Mutating a nanobody against a bacterial pleckstrin homology domain

The target was a bacterial pleckstrin homology domain-containing protein from Bacillales.

Target sequence: MNWIAVQPYYKINRVVDGIEQRTEEQRRKMYLYEDRIVTKYRVFPLGQVFDLSYRTIGGEGGFLYLHTQQGVYSYTVKEDPRTFIEAFKQL

Starting nanobody sequence: EVQLVESGGGVVQPGGSLRLSCAASGFTISDYLMYWYRQAAGIERELIASILFDGSTYYVDSVKGRFTISRDNSENTMYLQMNSLRAEDTGLYYCAKDNRSRGDEYDSDGPNYNVWGQGTLVTVSS

The predicted pose of the binder on its target:
């Protein structure tokens, strides 16, 4: 099956190692198909996804929001999600 | 103990307005994603409005421009202002709290569930 669009998103982890704390980032990908959006751990049938929106933080990056029947799912993004959102809206 | 108590429902004529309240206890309302759902007879509950951690809001198309979700953090209460009511708005209205709290470690890939109130009935009829 061929995806229509892809959006990188990031999982931020705080790691404590003895007396040190640091931030680790895992880069993950969100895929848009004709009938679903797929993340690392979730599948959103498009019939349950009402809209996508985003909010920028300080110029670059921000949060991509999936507005679904099960609630709002927010994803930390660094790459501009507008192309992904526009692809969703064309379906 | 987490509790959500809806109030403000009633009978109203088409074109009328109602304001629903959702009093929250056992948690700080601004720390969670909060929702309004409604359920007409014989239909599954449908999400109609959401309020995010930062206070931004989302509405489904059928209520957009007519309904306004808001919250008052000092009262720990969420509201739904419903204007220009139509017969199809008749139903049981629930507030819901998502289990996922605000924080640096928030992960939408993690498990989630809602805590529900008891519902408040809205009837739109002439």
């Amino acid at each position: 099956m061929n995806w229509i669009a892809v959006q990188p998103y990031y999982k931020i982890n705080r790691v404590v190692d003895g007396i040190e704390q640091r931030t680790e980032e895992q880069r993950r990908k969100m895929y848009l198909y004709e009938d679903r959006i797929v993340t690392k751990y979730r599948v959103f049938p498009l019939g349950q996804v009402f809209d996508l929106s985003y909010r920028t933080i300080g110029g670059e990056g921000g949060f991509l929001y999936l507005h679904t029947q099960q609630g709002v799912y927010s994803y930390t993004v660094k790459e501009d999600p507008r192309t992904f959102i526009e692809a969703f809206k064309q379906l | 103990e987490v509790q959500l108590v809806e109030s403000g429902g009633g009978v109203v004529q088409p074109g009328g307005s109602l304001r629903l309240s959702c009093a929250a206890s056992g948690f700080t309302i601004s720390d969670y994603l909060m929702y309004w759902y409604r359920q007409a007879a014989g239909i599954e509950r449908e999400l109609i409005a959401s309020i995010l951690f930062d206070g931004s809001t989302y509405y489904v198309d059928s209520v957009k421009g007519r309904f306004t979700i808001s919250r008052d953090n000092s009262e720990n209460t969420m509201y739904l202002q419903m204007n220009s009511l139509r017969a199809e708005d008749t139903g049981l209205y629930y507030c819901a709290k998502d289990n996922r709290s605000r924080g640096d470690e928030y992960d939408s890939d993690g498990p989630n569930y809602n805590v529900w109130g008891q519902g408040t009935l809205v009837t739109v009829s002439s």

All structures and outcomes described here were predicted by computer, and none was checked by experiment.

The first mutant was p.Leu33Phe + p.Asn114Leu. Leu33 in CDR1 had rested against target Val72, while Asn114 in CDR3 had no lasting contact. The mutant ranked better than the start and became the current lead. Phe33 kept Val72 and added target Tyr65, whereas Leu114 only grazed target Gln70. The larger ring probably covered more hydrophobic surface, although neither mutation was tested alone.

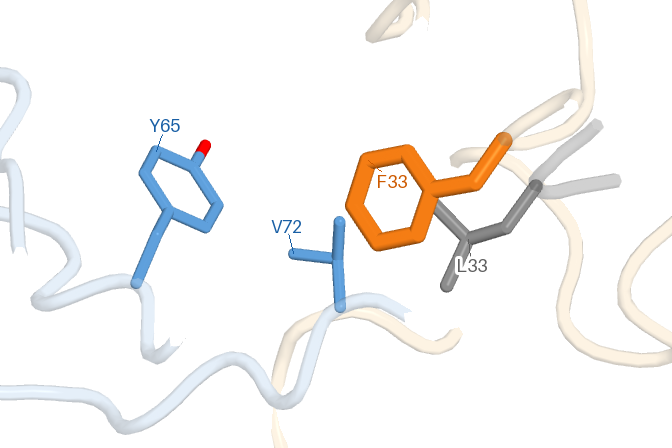
The p.Leu33Phe site, with the old side chain gray, the new one orange, and target Tyr65 and Val72 blue. The close-ups each come from a single predicted structure, whose polar contacts are dashed; the description keeps to bonds found in a majority of the models.

In p.Glu105His + p.Tyr106Asp, both original CDR3 residues had touched target Phe63. Glu105 had also formed a salt bridge with target Arg55 and hydrogen bonds with Tyr65 and Ser74. This pair ranked better and was carried forward. His105 merely brushed Ser74, but Asp106 formed a salt bridge with target Lys11. That charge pair may have helped, though with so much lost, the contacts did not fully explain the gain.

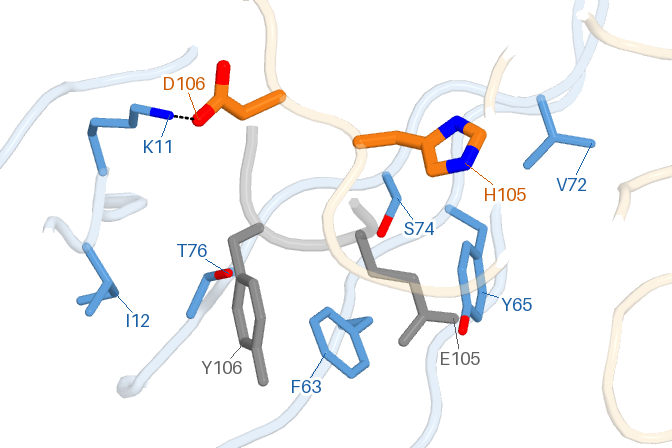
Mutations p.Glu105His + p.Tyr106Asp, with target residues including Lys11, Phe63, Tyr65 and Ser74.

Next came p.Tyr58Asn + p.Tyr113Asp. Tyr58 in CDR2 had lain against target Ser53 and His67, hydrogen bonding to the serine; Tyr113 had no stable partner. The mutant ranked far worse than the current lead. Asn58 bonded to His67 but lost Ser53, and Asp113 remained unengaged. The short amide probably could not span the surface that the ring had covered.

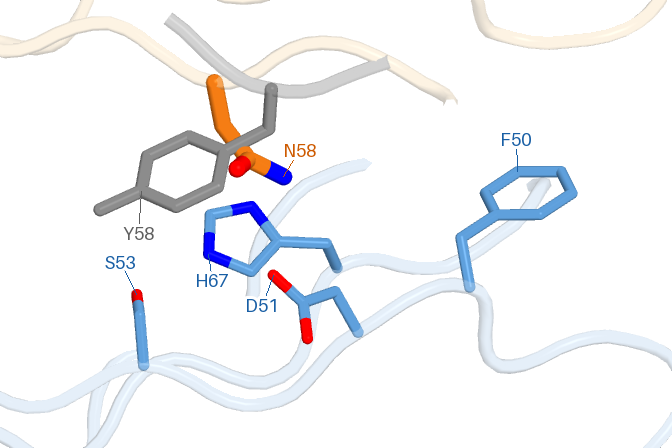
The p.Tyr58Asn site beside target Phe50, Asp51, Ser53 and His67.

Mutant p.Ser50Tyr + p.Tyr58Gln replaced the same tyrosine along with binder Ser50, which had lightly touched target Phe50 and Val72. It ranked far worse. The nanobody could not be placed reliably on the target, so no new contacts could be read, and crowding by Tyr50 remained only a possibility.

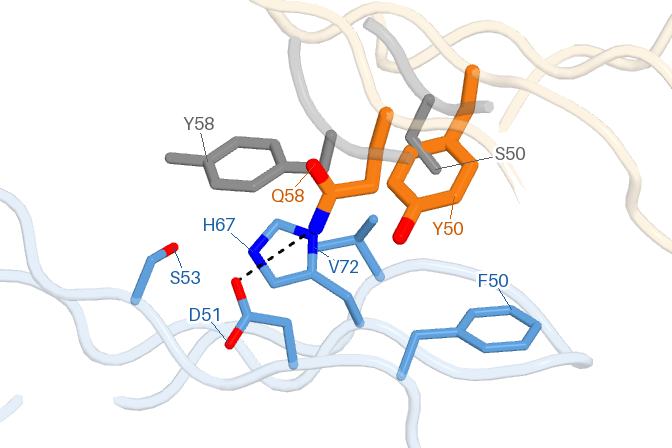
Mutations p.Ser50Tyr + p.Tyr58Gln, with target Phe50, Asp51, Ser53, His67 and Val72.

The pair p.Arg100Gly + p.Gly110Asn altered CDR3, where Arg100 had hydrogen bonded to the backbone of target Val72 and Gly110 had skimmed target Arg42. The result ranked far worse. Gly100 made no lasting contact, Asn110 still only skimmed Arg42, and the nanobody shifted. Besides removing a bond, adding one glycine and removing another may have changed the loop's preferred shape.

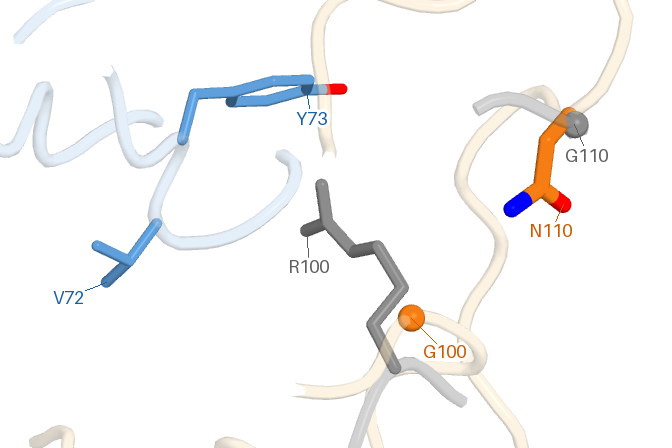
Mutations p.Arg100Gly + p.Gly110Asn, with target Val72 and Tyr73.

In p.Ser50Ile + p.Asp107Glu, the lightly engaged binder Ser50 changed together with Asp107, which had contacted target Tyr9, Thr39, Arg42 and Tyr75 and paired with Arg28. This mutant ranked worse. Ile50 settled against target Phe50, His67 and Val72, but Glu107 only brushed target Ser74. Although the charge was conserved, the longer acid apparently fitted poorly, perhaps outweighing the added packing.

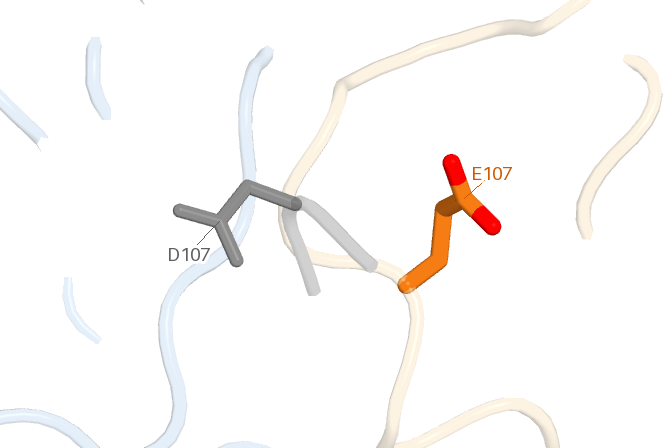
The p.Asp107Glu site, with the old binder overlaid on the new pose and no target residue near enough to draw.

Mutant p.Tyr58Ile + p.Asp106Phe exchanged the ring lying on target Ser53 and His67 and the acid paired with target Lys11. It ranked worse than the current lead. Ile58 retained only His67, and Phe106 hardly reached target Ser74. The hydrophobic replacements seemed to give up polar bonds for little packing, despite some contacts gained elsewhere.

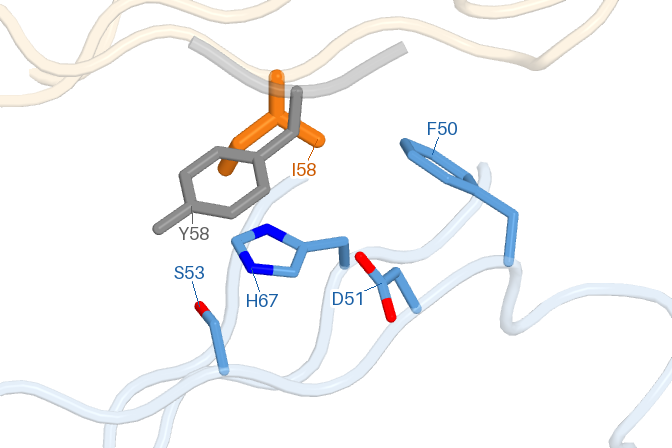
The p.Tyr58Ile site beside target Phe50, Asp51, Ser53 and His67.

With p.Tyr58Gln + p.Asn112Asp, binder Tyr58 changed alongside Asn112, which had leaned on target Tyr73 and hydrogen bonded to it. The combination ranked worse. Gln58 bonded to target Asp51 and kept His67 but lost Ser53; Asp112 kept the Tyr73 bond and added a salt bridge with target Arg42. These polar gains may not have repaid the lost packing against Ser53 and Tyr73.

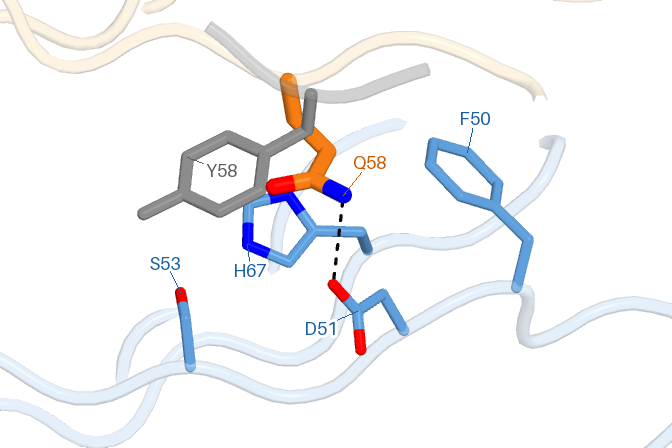
The p.Tyr58Gln site beside target Phe50, Asp51, Ser53 and His67.

Mutant p.Asp106Tyr + p.Ser108Val restored the starting residue at 106. Asp106 had paired with target Lys11, while Ser108 had only grazed target Lys11, Arg28 and Tyr41. It ranked far better and became the current lead. Tyr106 lay against target Phe63, and Val108 met target Tyr75 while its backbone bonded to Arg42. Binder His105 also gained a hydrogen bond to target Ser74, and binder Asp109 reached Lys11. Together, the ring and the branched nonpolar side chain probably seated CDR3 more snugly on the target's aromatic residues.

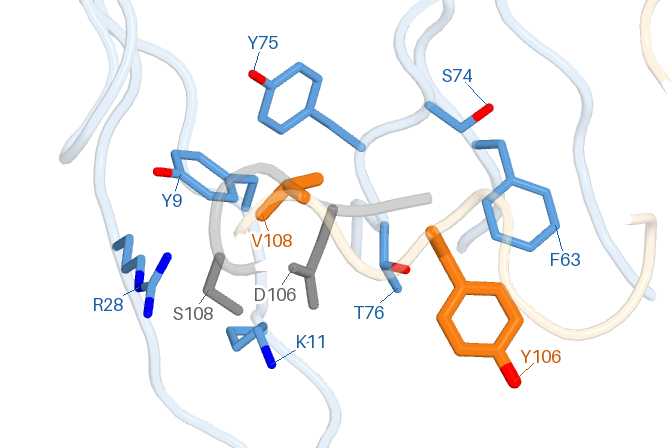
Mutations p.Asp106Tyr + p.Ser108Val, with the old binder overlaid on the new pose, near target residues including Lys11, Phe63 and Tyr75.

In p.Tyr58Asn + p.His105Glu, the binder gave up the tyrosine on target Ser53 and His67, and a histidine that now touched target Phe63 and Ser74. The mutant ranked far worse. Asn58 bonded to target Asp51 and kept His67, while Glu105 paired with target Arg55 and kept Phe63. Losing Ser53 and Ser74 plausibly cost more than the salt bridge returned.

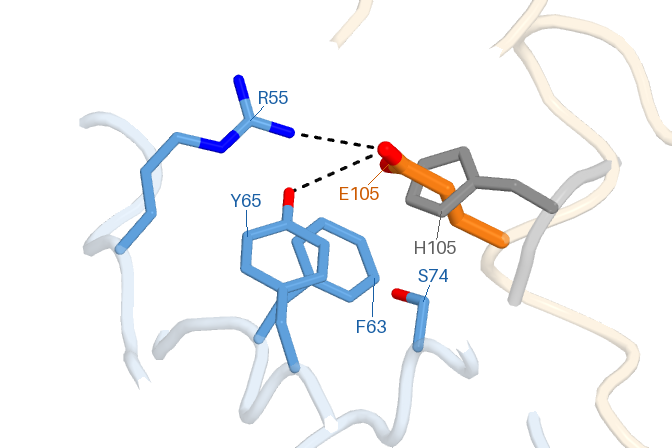
The p.His105Glu site beside target Arg55, Phe63, Tyr65 and Ser74.

Both mutations in p.Asp54Ala + p.Tyr58Arg fell in CDR2, where Asp54 had formed a salt bridge with target Arg55 and Tyr58 had covered target Ser53 and His67. This pair ranked far worse. Ala54 scarcely reached Arg55. Arg58 paired with target Asp51 and kept His67 and the Ser53 hydrogen bond, but no longer pressed against the serine. Binder His105 also lost target Ser74. One new charge pair apparently could not offset these losses.

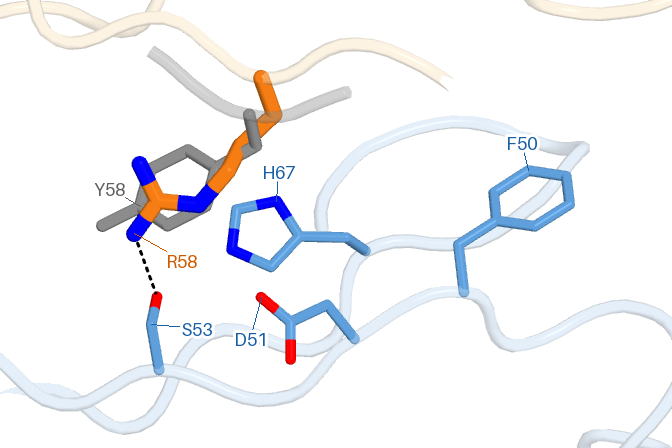
The p.Tyr58Arg site beside target Phe50, Asp51, Ser53 and His67.

Mutant p.Tyr32Val + p.Tyr106Ser replaced one tyrosine in CDR1, which had no persistent contact, and another resting on target Phe63. It ranked far worse. Val32 stayed unengaged, Ser106 only brushed target Ser74, and the nanobody moved. Binder His105 lost Phe63 and Ser74, although binder Asp107 gained target Tyr9 and Arg28. The ring at 106 may have braced its neighbor, but a structural role for Tyr32 could not be excluded.

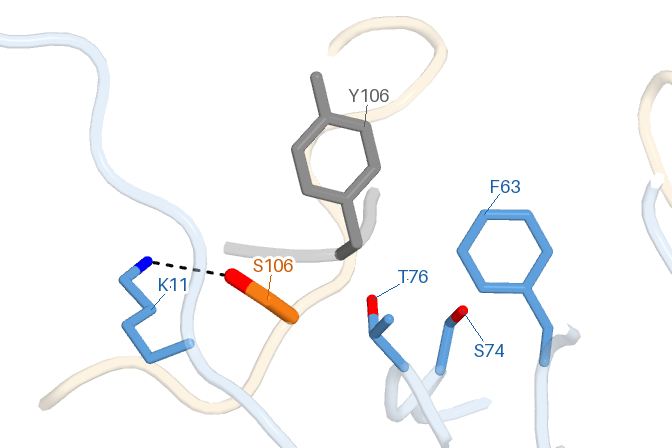
The p.Tyr106Ser site beside target Lys11, Phe63, Ser74 and Thr76.

Before p.Tyr59Val + p.Val108Glu, binder Tyr59 had skimmed target Phe50, and Val108 had engaged target Tyr75 and Arg42. The mutant ranked far worse than the current lead. Val59 made no stable contact. Glu108 touched target Tyr9 and Tyr75 and paired with Arg28, but its backbone bond to Arg42 was gone, and binder His105 lost target Ser74. Another acid between binder Asp107 and Asp109 may have distorted the loop through repulsion.

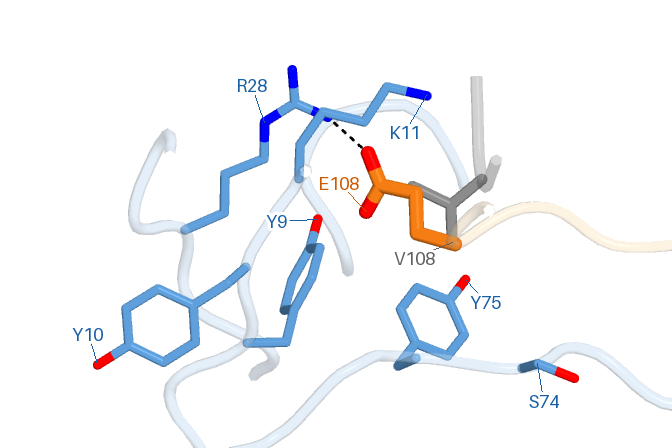
The p.Val108Glu site, with target residues including Tyr9, Arg28 and Tyr75.

In p.Asp98Asn + p.Tyr106Asp, the original CDR3 residues had grazed target Val72 and rested on target Phe63, respectively. The result ranked far worse. Asn98 still grazed Val72, while Asp106 left Phe63 for target Arg42, Tyr73 and Ser74. Binder Tyr58 lost target Ser53, and binder Arg100 approached the similarly charged Arg42. Since Asp106 had belonged to an earlier lead, its effect probably depended on the surrounding loop, or the change at 98 was itself costly.

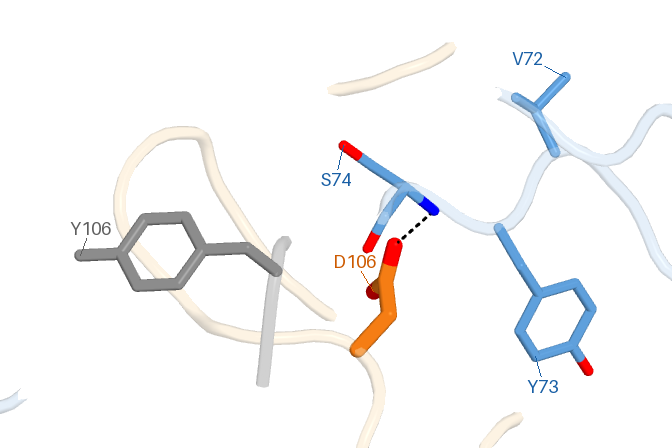
The p.Tyr106Asp site, with the old binder overlaid on the new pose, near target Val72, Tyr73 and Ser74.

Mutant p.Phe33Asn + p.Leu52Gln put amides where Phe33 had covered target Tyr65 and Val72, and Leu52 had covered target Tyr65 and His67. It ranked far worse. The nanobody shifted, leaving Asn33 just touching target Gln70 and Gln52 against target Pro45, while binder Tyr58 lost target Ser53. Polar side chains were probably a poor match for this largely hydrophobic patch.

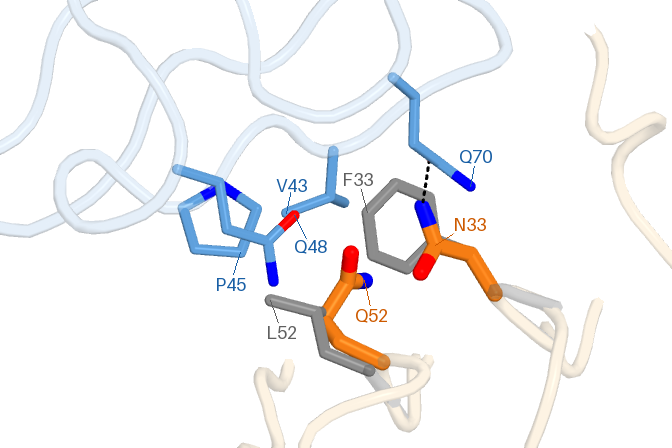
Mutations p.Phe33Asn + p.Leu52Gln, with the old binder overlaid on the new pose, near target Val43, Pro45, Gln48 and Gln70.

The pair p.Leu52Phe + p.Tyr58Pro changed two residues that had shared target His67 and touched Tyr65 and Ser53, respectively. This mutant ranked far worse. In a shifted complex, Phe52 met target Tyr65 and Val72, both of which binder Phe33 lost, and Pro58 met Tyr65 and His67. The new ring may have displaced Phe33, and proline may have strained the backbone.

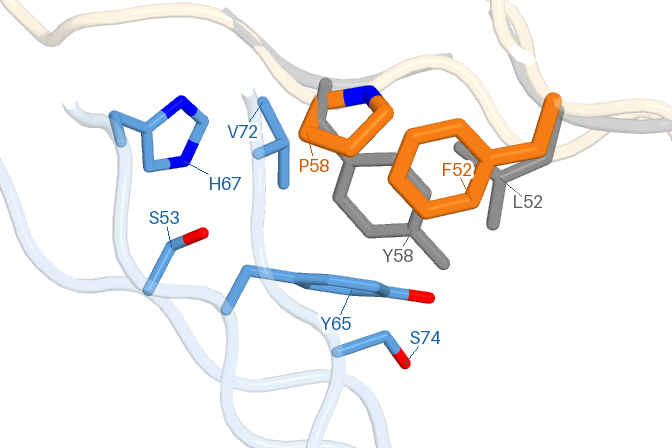
Mutations p.Leu52Phe + p.Tyr58Pro, with the old binder overlaid on the new pose, near target residues including Tyr65, His67 and Val72.

In p.Tyr106Phe + p.Asp109Asn, the ring on target Phe63 shed its hydroxyl, and an amide replaced the acid that had touched target Lys11 and Tyr41 and paired with Arg28. The mutant ranked far worse. Phe106 kept Phe63 and added target Ser74 and Tyr75, but Asn109 retained only Tyr41, and binder Tyr58 lost its bond to target Ser53. The missing charge seemed the likelier cause, although the hydroxyl could also have mattered.

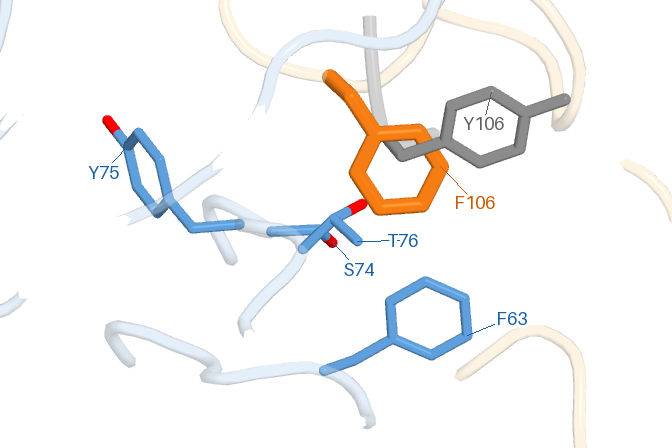
The p.Tyr106Phe site beside target Phe63, Ser74, Tyr75 and Thr76.

The best design overall was the ninth mutant, which differed from the start by p.Leu33Phe + p.Glu105His + p.Ser108Val + p.Asn114Leu. It ranked far better than the start, and its interface was predicted with confidence.

Final nanobody sequence: EVQLVESGGGVVQPGGSLRLSCAASGFTISDYFMYWYRQAAGIERELIASILFDGSTYYVDSVKGRFTISRDNSENTMYLQMNSLRAEDTGLYYCAKDNRSRGDHYDVDGPNYLVWGQGTLVTVSS

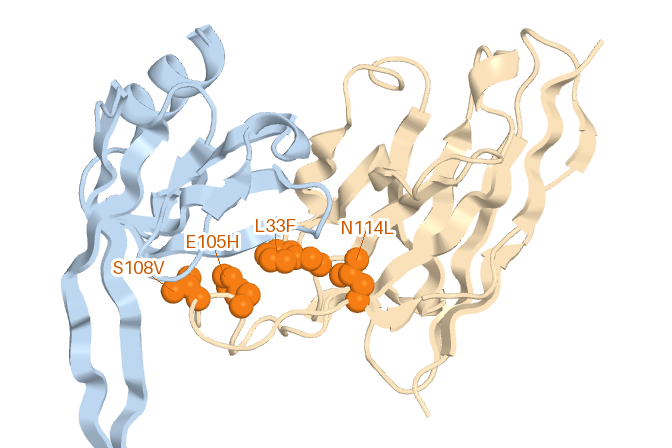
The whole final complex, with the target pale blue, the binder pale orange and side chains that differ from the start as orange spheres.

Because the mutations came in pairs, preferences at single positions remained inferences. The predictions favored a binder that covered the target's strands around Tyr65, His67 and Val72 with hydrophobic Phe33 and Leu52, spanned target Ser53 and His67 with Tyr58, and offered target Arg55 an acid at 54. Every mutant that replaced Tyr58 ranked worse or far worse. Binder Tyr35, Tyr37 and Arg100 supplied hydrogen bonds to the target backbone, while framework Leu47 and Val60 covered target Phe50.

In CDR3, the predictions favored the rings of His105 and Tyr106 against target Phe63, a compact nonpolar Val108 against target Tyr75, and aspartates at 107 and 109 facing target Lys11 and Arg28, with binder Gly110 and Asn112 bonding to target Arg42. They disfavored mutants that made binder positions 33 and 52 polar, enlarged 50, charged 108, neutralized 54 or 109, or moved the loop's glycine from 110 to 100. An added salt bridge seldom accompanied a better rank when existing packing was lost.